A tryptophan in a loop of the target marked one end of the binding site, which ran along a β-strand and a neighboring helix rich in leucine and isoleucine. The target was a Roadblock/LAMTOR2 domain-containing protein from an unclassified Symploca (the sequence may be one domain of it), and the binder was an 85-residue minibinder. Every structure and outcome here was computed, and nothing was measured.

Target: MDLERIKETLQEFVDRKNGIQGFALVGKGGVLITKPPIGNWNQNTVGLIAGIMAQLTTHIGERLKWDSAQDIYVESKDGYIMRVACSSHMFLLVKASNMTNQGLLEVAIAPIVEEIQAEINARSSINKEARNNNGGNDSQQPQGRY

Starting binder: NSIPFRVLYKSGDKELELVVFDDGSYSLKIRDPDKEREPSDLEVDPKTSSDELSKDLKAILKAALALLLKAAFGDDDDSVNVAAR

Edits always refer to the binder, and residues in three-letter code belong to the target unless marked otherwise.

## Step 1

S11Q/L16I/D32V changed three strand and loop residues around Trp66, the aspartate hydrogen-bonded to it, while A72E replaced a helix alanine against Ile81. Predicted binding was weaker. The glutamate gained a salt bridge to Lys95 and a hydrogen bond to Trp41, but the valine left Trp66. Losing that contact, or placing charge beside Ile81, may have outweighed the gains.

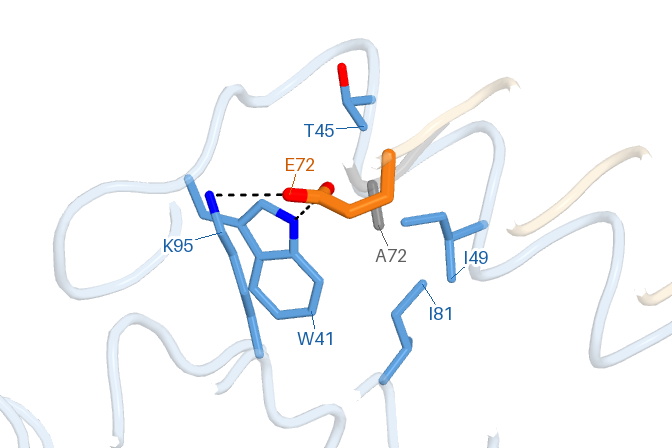
A72E near Trp41, Ile81 and Lys95, with the old side chain gray, the new one orange and target residues blue. Throughout, dashed lines are the polar contacts of just the one model drawn; the description keeps to bonds found in a majority of the models.

## Step 2

L8F/K10Q/I30N/L61F altered two first-strand residues lying on Tyr73, an isoleucine on Trp66 and a helix leucine on Ile60. The design scored far below the start. No reliable complex emerged, leaving the cause open, though the phenylalanines may have been too bulky.

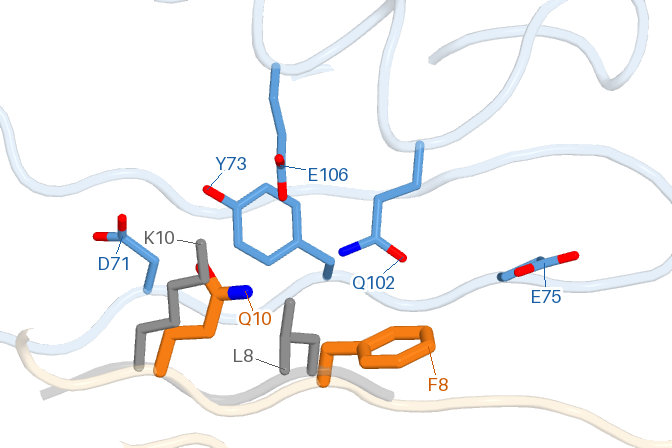
L8F/K10Q near Asp71, Tyr73 and Glu106.

## Step 3

I3V/L65T/L67A/D75G shortened side chains touching Glu75, Val74 and Ile52, and removed a loop aspartate with no lasting contact. Predicted binding was essentially unchanged, and the start was kept. All three contacts faded, suggesting that they contributed little.

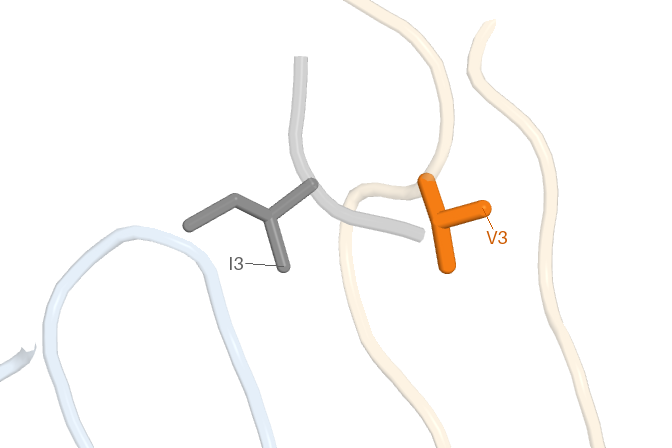
I3V, with the old binder overlaid on the new pose and no target residue near enough to draw.

## Step 4

E15A/L53F replaced a second-strand glutamate grazing Trp66 and a helix leucine resting on Arg63 and Leu64. The pair was predicted to impair binding severely. The binder had no dependable placement; a rigid ring may fit poorly at 53, but that edit was not tested alone.

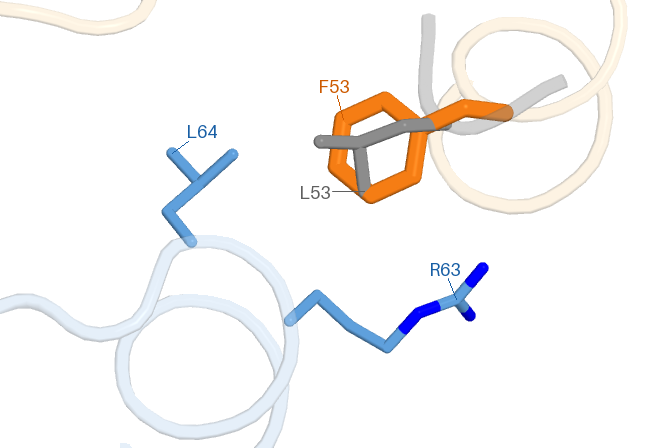
L53F beside Arg63 and Leu64.

## Step 5

K14V/L16W/I30Y/L61I changed three strand residues contacting Trp66 and the leucine on Ile60. Predicted binding was much weaker, again without a trustworthy pose. Two new aromatic rings could have crowded Trp66 or disturbed the binder's own fold.

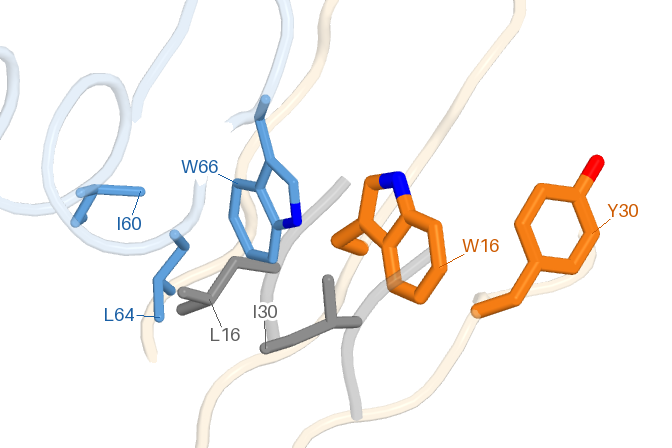
L16W/I30Y near Ile60, Leu64 and Trp66.

## Step 6

P4I/I30V/A72D/F73Y edited a proline grazing Glu75 and Ser76, the isoleucine on Trp66, and two helix residues against Ile81 and Lys95. The result scored below the start. The valine still met Trp66, but the aspartate only brushed Lys95 and the tyrosine made no stable contact. Binder Leu68 also lost Ile49 and Ile52, so added polarity may have loosened this end of the helix.

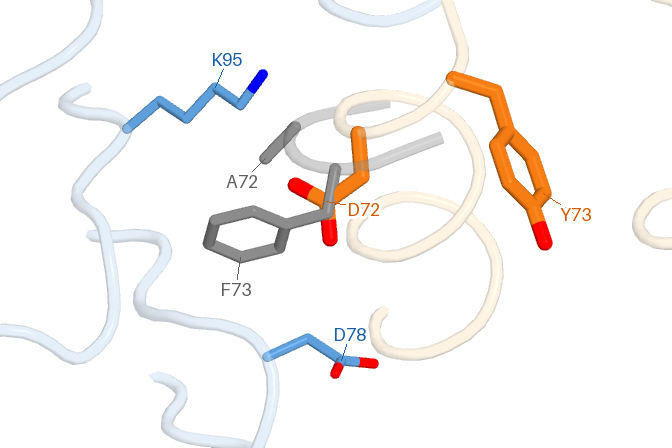
F73Y/A72D near Asp78 and Lys95, with the old binder overlaid on the new pose.

## Step 7

E15M/I60L/L65R/F73L replaced the glutamate near Trp66 and helix residues touching His59 and Arg63 (position 60), Val74 (65), and Asp78 through Ile81 (73). The design scored level with the start and was set aside. The pose shifted and positions 65 and 73 disengaged, while the leucine at 60 met Gln55, Leu56 and His59. New strand contacts with Leu64, Ile72 and Val74 perhaps compensated.

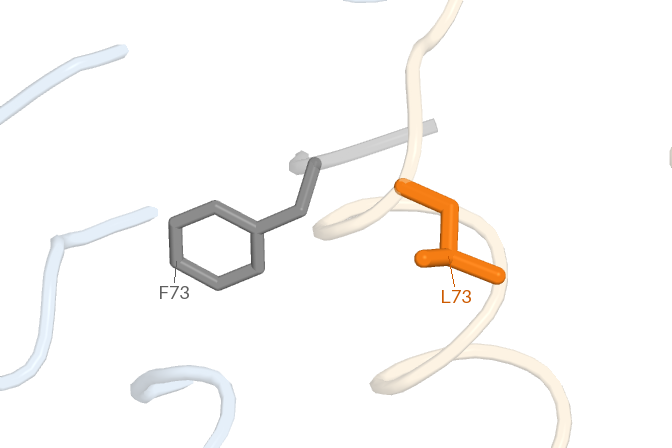
F73L, with the old binder overlaid on the new pose and no target residue close enough to show.

## Step 8

R6T/D56E changed a strand arginine whose backbone paired with Glu75 and a helix aspartate just reaching Arg63. Predicted binding held steady, and neither edit was retained. The threonine kept the backbone bond, which needs no particular side chain. The longer glutamate formed a salt bridge with Arg63, apparently to little benefit.

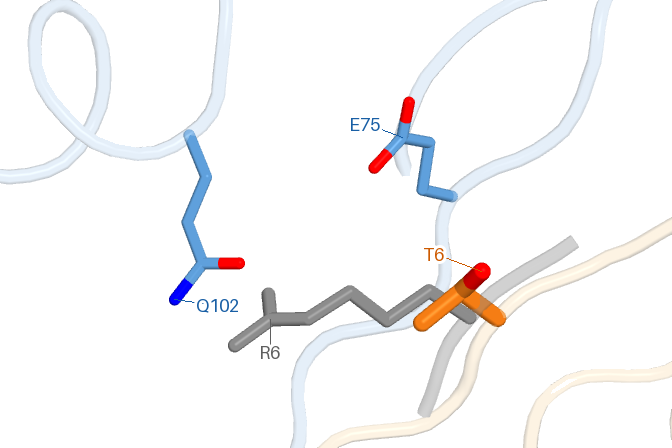
R6T near Glu75 and Gln102.

## Step 9

I3V/V7M/K10E/L53D edited residues lying, in order, on Glu75, Val74, Tyr73 and the Arg63–Leu64 pair. The outcome was about even, so the start stayed. The methionine extended to Leu56 and Ile72, possibly offsetting the glutamate's like charge beside Asp71 and the aspartate's exchange of packing for a backbone hydrogen bond to Arg63.

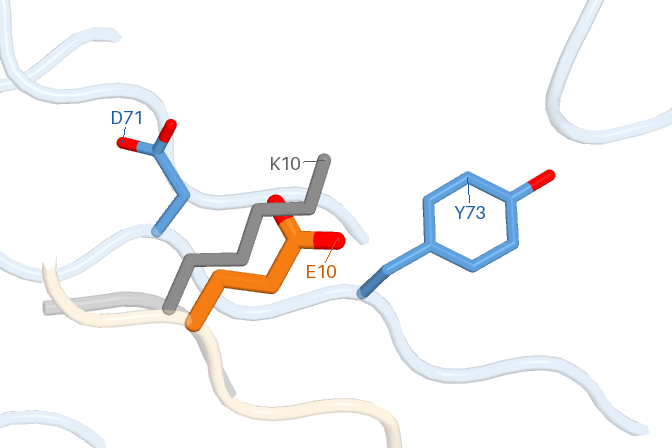
K10E beside Asp71 and Tyr73.

## Step 10

L53E/F73T replaced the leucine on Arg63 and Leu64 and the phenylalanine spanning Asp78 through Ile81 and Lys95. These edits were predicted to diminish binding. The glutamate only skimmed Arg63, and the threonine kept just Asp78. Each position had lost packing before without a net penalty, so the combined, uncompensated loss was a plausible cause.

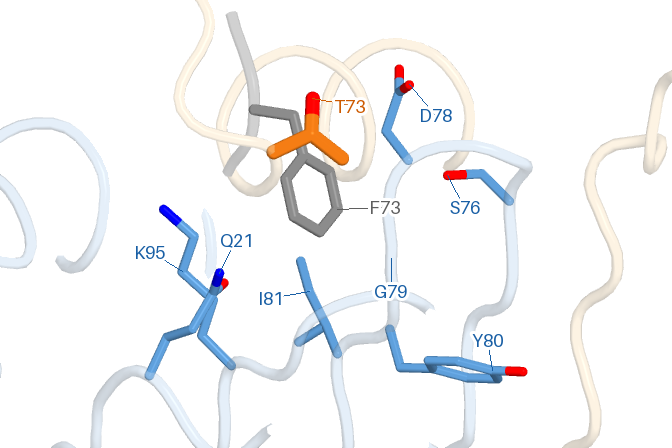
F73T near Asp78, Tyr80, Ile81 and Lys95.

## Step 11

S11N/E15D changed the glutamate grazing Trp66 and a serine that touched Trp66 and hydrogen-bonded to the backbone of Asp67 and Ser68. Predicted binding was weaker. The asparagine stayed on Trp66 but lost both bonds, and the aspartate remained marginal. As with glutamine in step 1, a larger side chain may have sat badly against this loop.

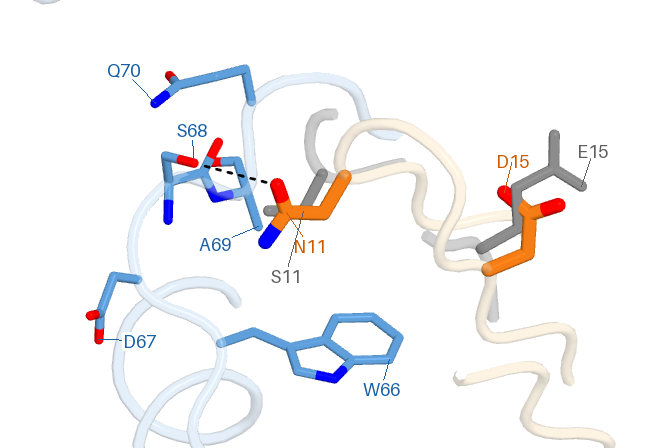
S11N/E15D near Trp66, Asp67 and Ser68.

## Step 12

I3T/L8E replaced the loop isoleucine on Glu75 and the strand leucine on Tyr73. The design scored below the start. The threonine moved to Lys77. The glutamate kept the strand pairing and bonded to Gln102, but lay near Glu106, where repulsion probably counted against it.

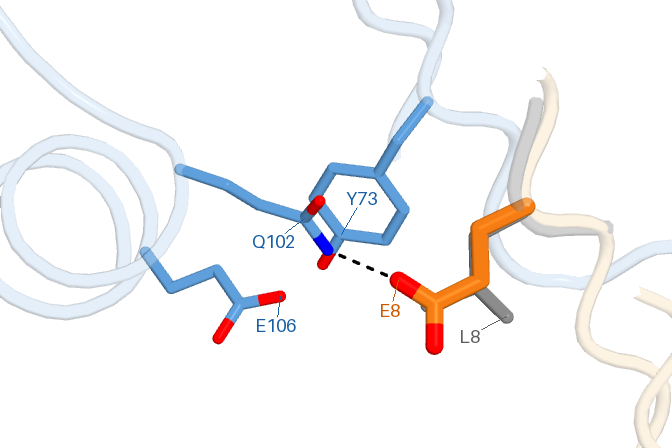
L8E among Tyr73, Gln102 and Glu106.

## Step 13

L8F/Y9K/K10Y/F73V changed the helix phenylalanine by Ile81 and three consecutive strand residues. Positions 8 and 10 paired with the target's strand, while the tyrosine between them contacted Thr57, Ile60, Trp66, Ala69 and Ile72. Predicted binding was far weaker. The new strand residues made only glancing contacts, their backbone bonds vanished, and the valine touched nothing steadily. Removing the ring at 9 may have unseated the strand, although L8F had also accompanied the large drop in step 2.

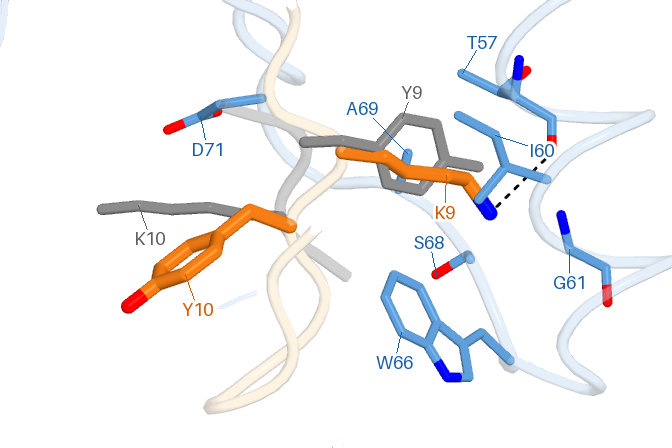
Y9K/K10Y near Thr57, Ile60, Trp66 and Asp71.

## Step 14

P4N/E15T replaced two strand residues at the margins, the proline by Glu75 and Ser76 and the glutamate by Trp66. The pair was predicted to improve binding and became the best design so far. Both new residues remained peripheral, so their contacts did not explain the gain. Elsewhere, binder Asp22 formed a salt bridge with Lys77, and binder Ile30 and Leu65 reached Leu64 and Leu56, perhaps through a small settling of the fold.

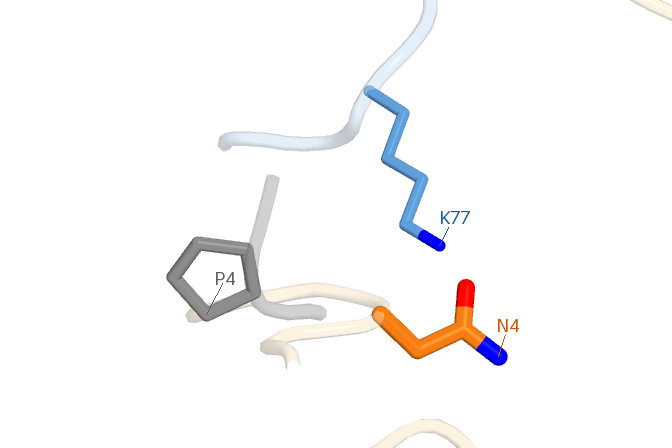
P4N near Lys77, with the old binder overlaid on the new pose.

## Step 15

L8A/K14R changed the leucine on Tyr73 and the lysine on Trp66. It scored below the best design so far and was dropped. Both residues kept their partners, but binder Lys10 left Tyr73 and binder Ser11 lost its bond to Asp67 while bonding to Ser68. Thinner cover over the Tyr73 ring was a likely cost.

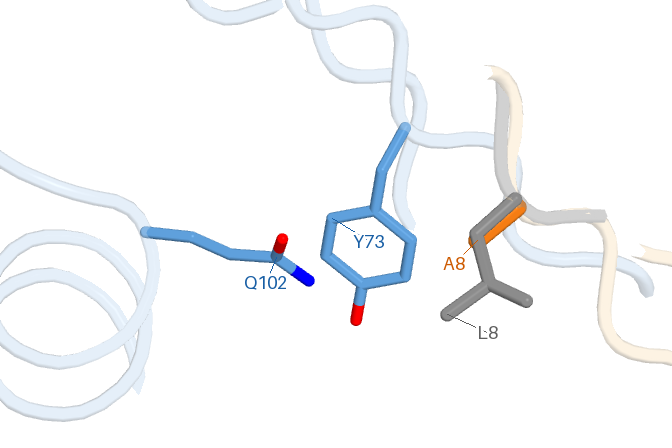
L8A near Tyr73 and Gln102.

## Step 16

S11A/A64H/A71V/A84L edited the serine on Trp66 and Asp67, helix alanines on Leu56 and Leu48, and a third-helix alanine with no steady contact. The set was predicted to boost binding and was carried forward. The histidine added Ile52 and the valine added Ile49, plausibly filling space along the target's nonpolar helix. The new alanine kept Trp66 without the serine's hydrogen bond, and the leucine stayed off the interface. Binder Tyr9 gained a bond to the Gly61 backbone. No single edit could be credited.

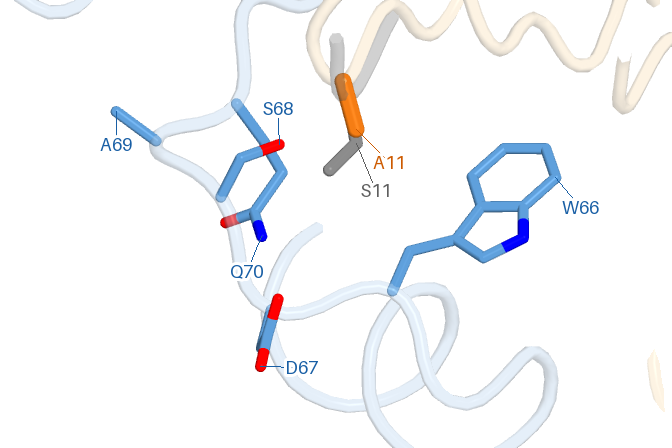
S11A beside Trp66, Asp67 and Ser68.

## The resulting design

The overall best carried P4N/S11A/E15T/A64H/A71V/A84L. It scored far above the start, with a confidently predicted interface.

Final binder: NSINFRVLYKAGDKTLELVVFDDGSYSLKIRDPDKEREPSDLEVDPKTSSDELSKDLKAILKAHLALLLKVAFGDDDDSVNVALR

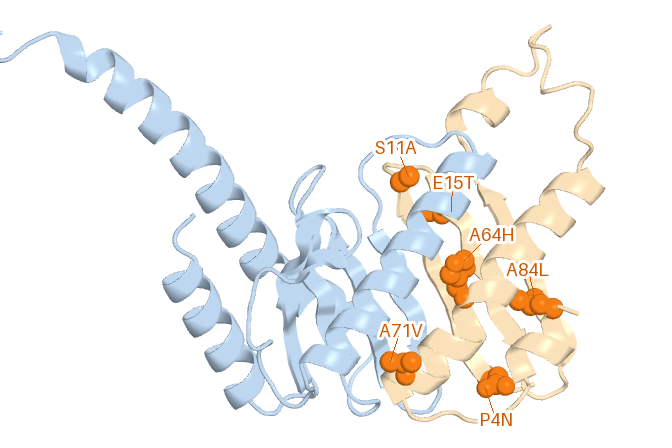
The final complex, with the target pale blue, the binder pale orange and side chains that differ from the start as orange spheres.

## What the target wants

The predictions favored a binder strand pairing through positions 6, 8 and 10 with Asp71, Tyr73 and Glu75. It worked best with leucine at 8 covering Tyr73, tyrosine at 9 reaching Thr57, Ile60 and Trp66, and a small residue at 11. Lysine at 10 complemented Glu106, though glutamate was tolerated in one combination. Binder Lys14, Ile30 and Asp32 completed the surroundings of Trp66.

Along the binder's helix, the predictions favored leucines at 53 and 57 against Arg63 and Leu64, and histidine at 64, leucine at 68 and valine at 71 over the nonpolar stretch from Leu48 to Leu56. Phenylalanine at 73 packed broadly, but a shifted pose could do without it.

Designs scored lower with acid at 8 or 72, amides at 11, lysine at 9, or new aromatic rings at 8, 10, 16, 30, 53 or 61. These edits all came in groups, so each warning is tentative. An added salt bridge did not reliably improve predicted binding.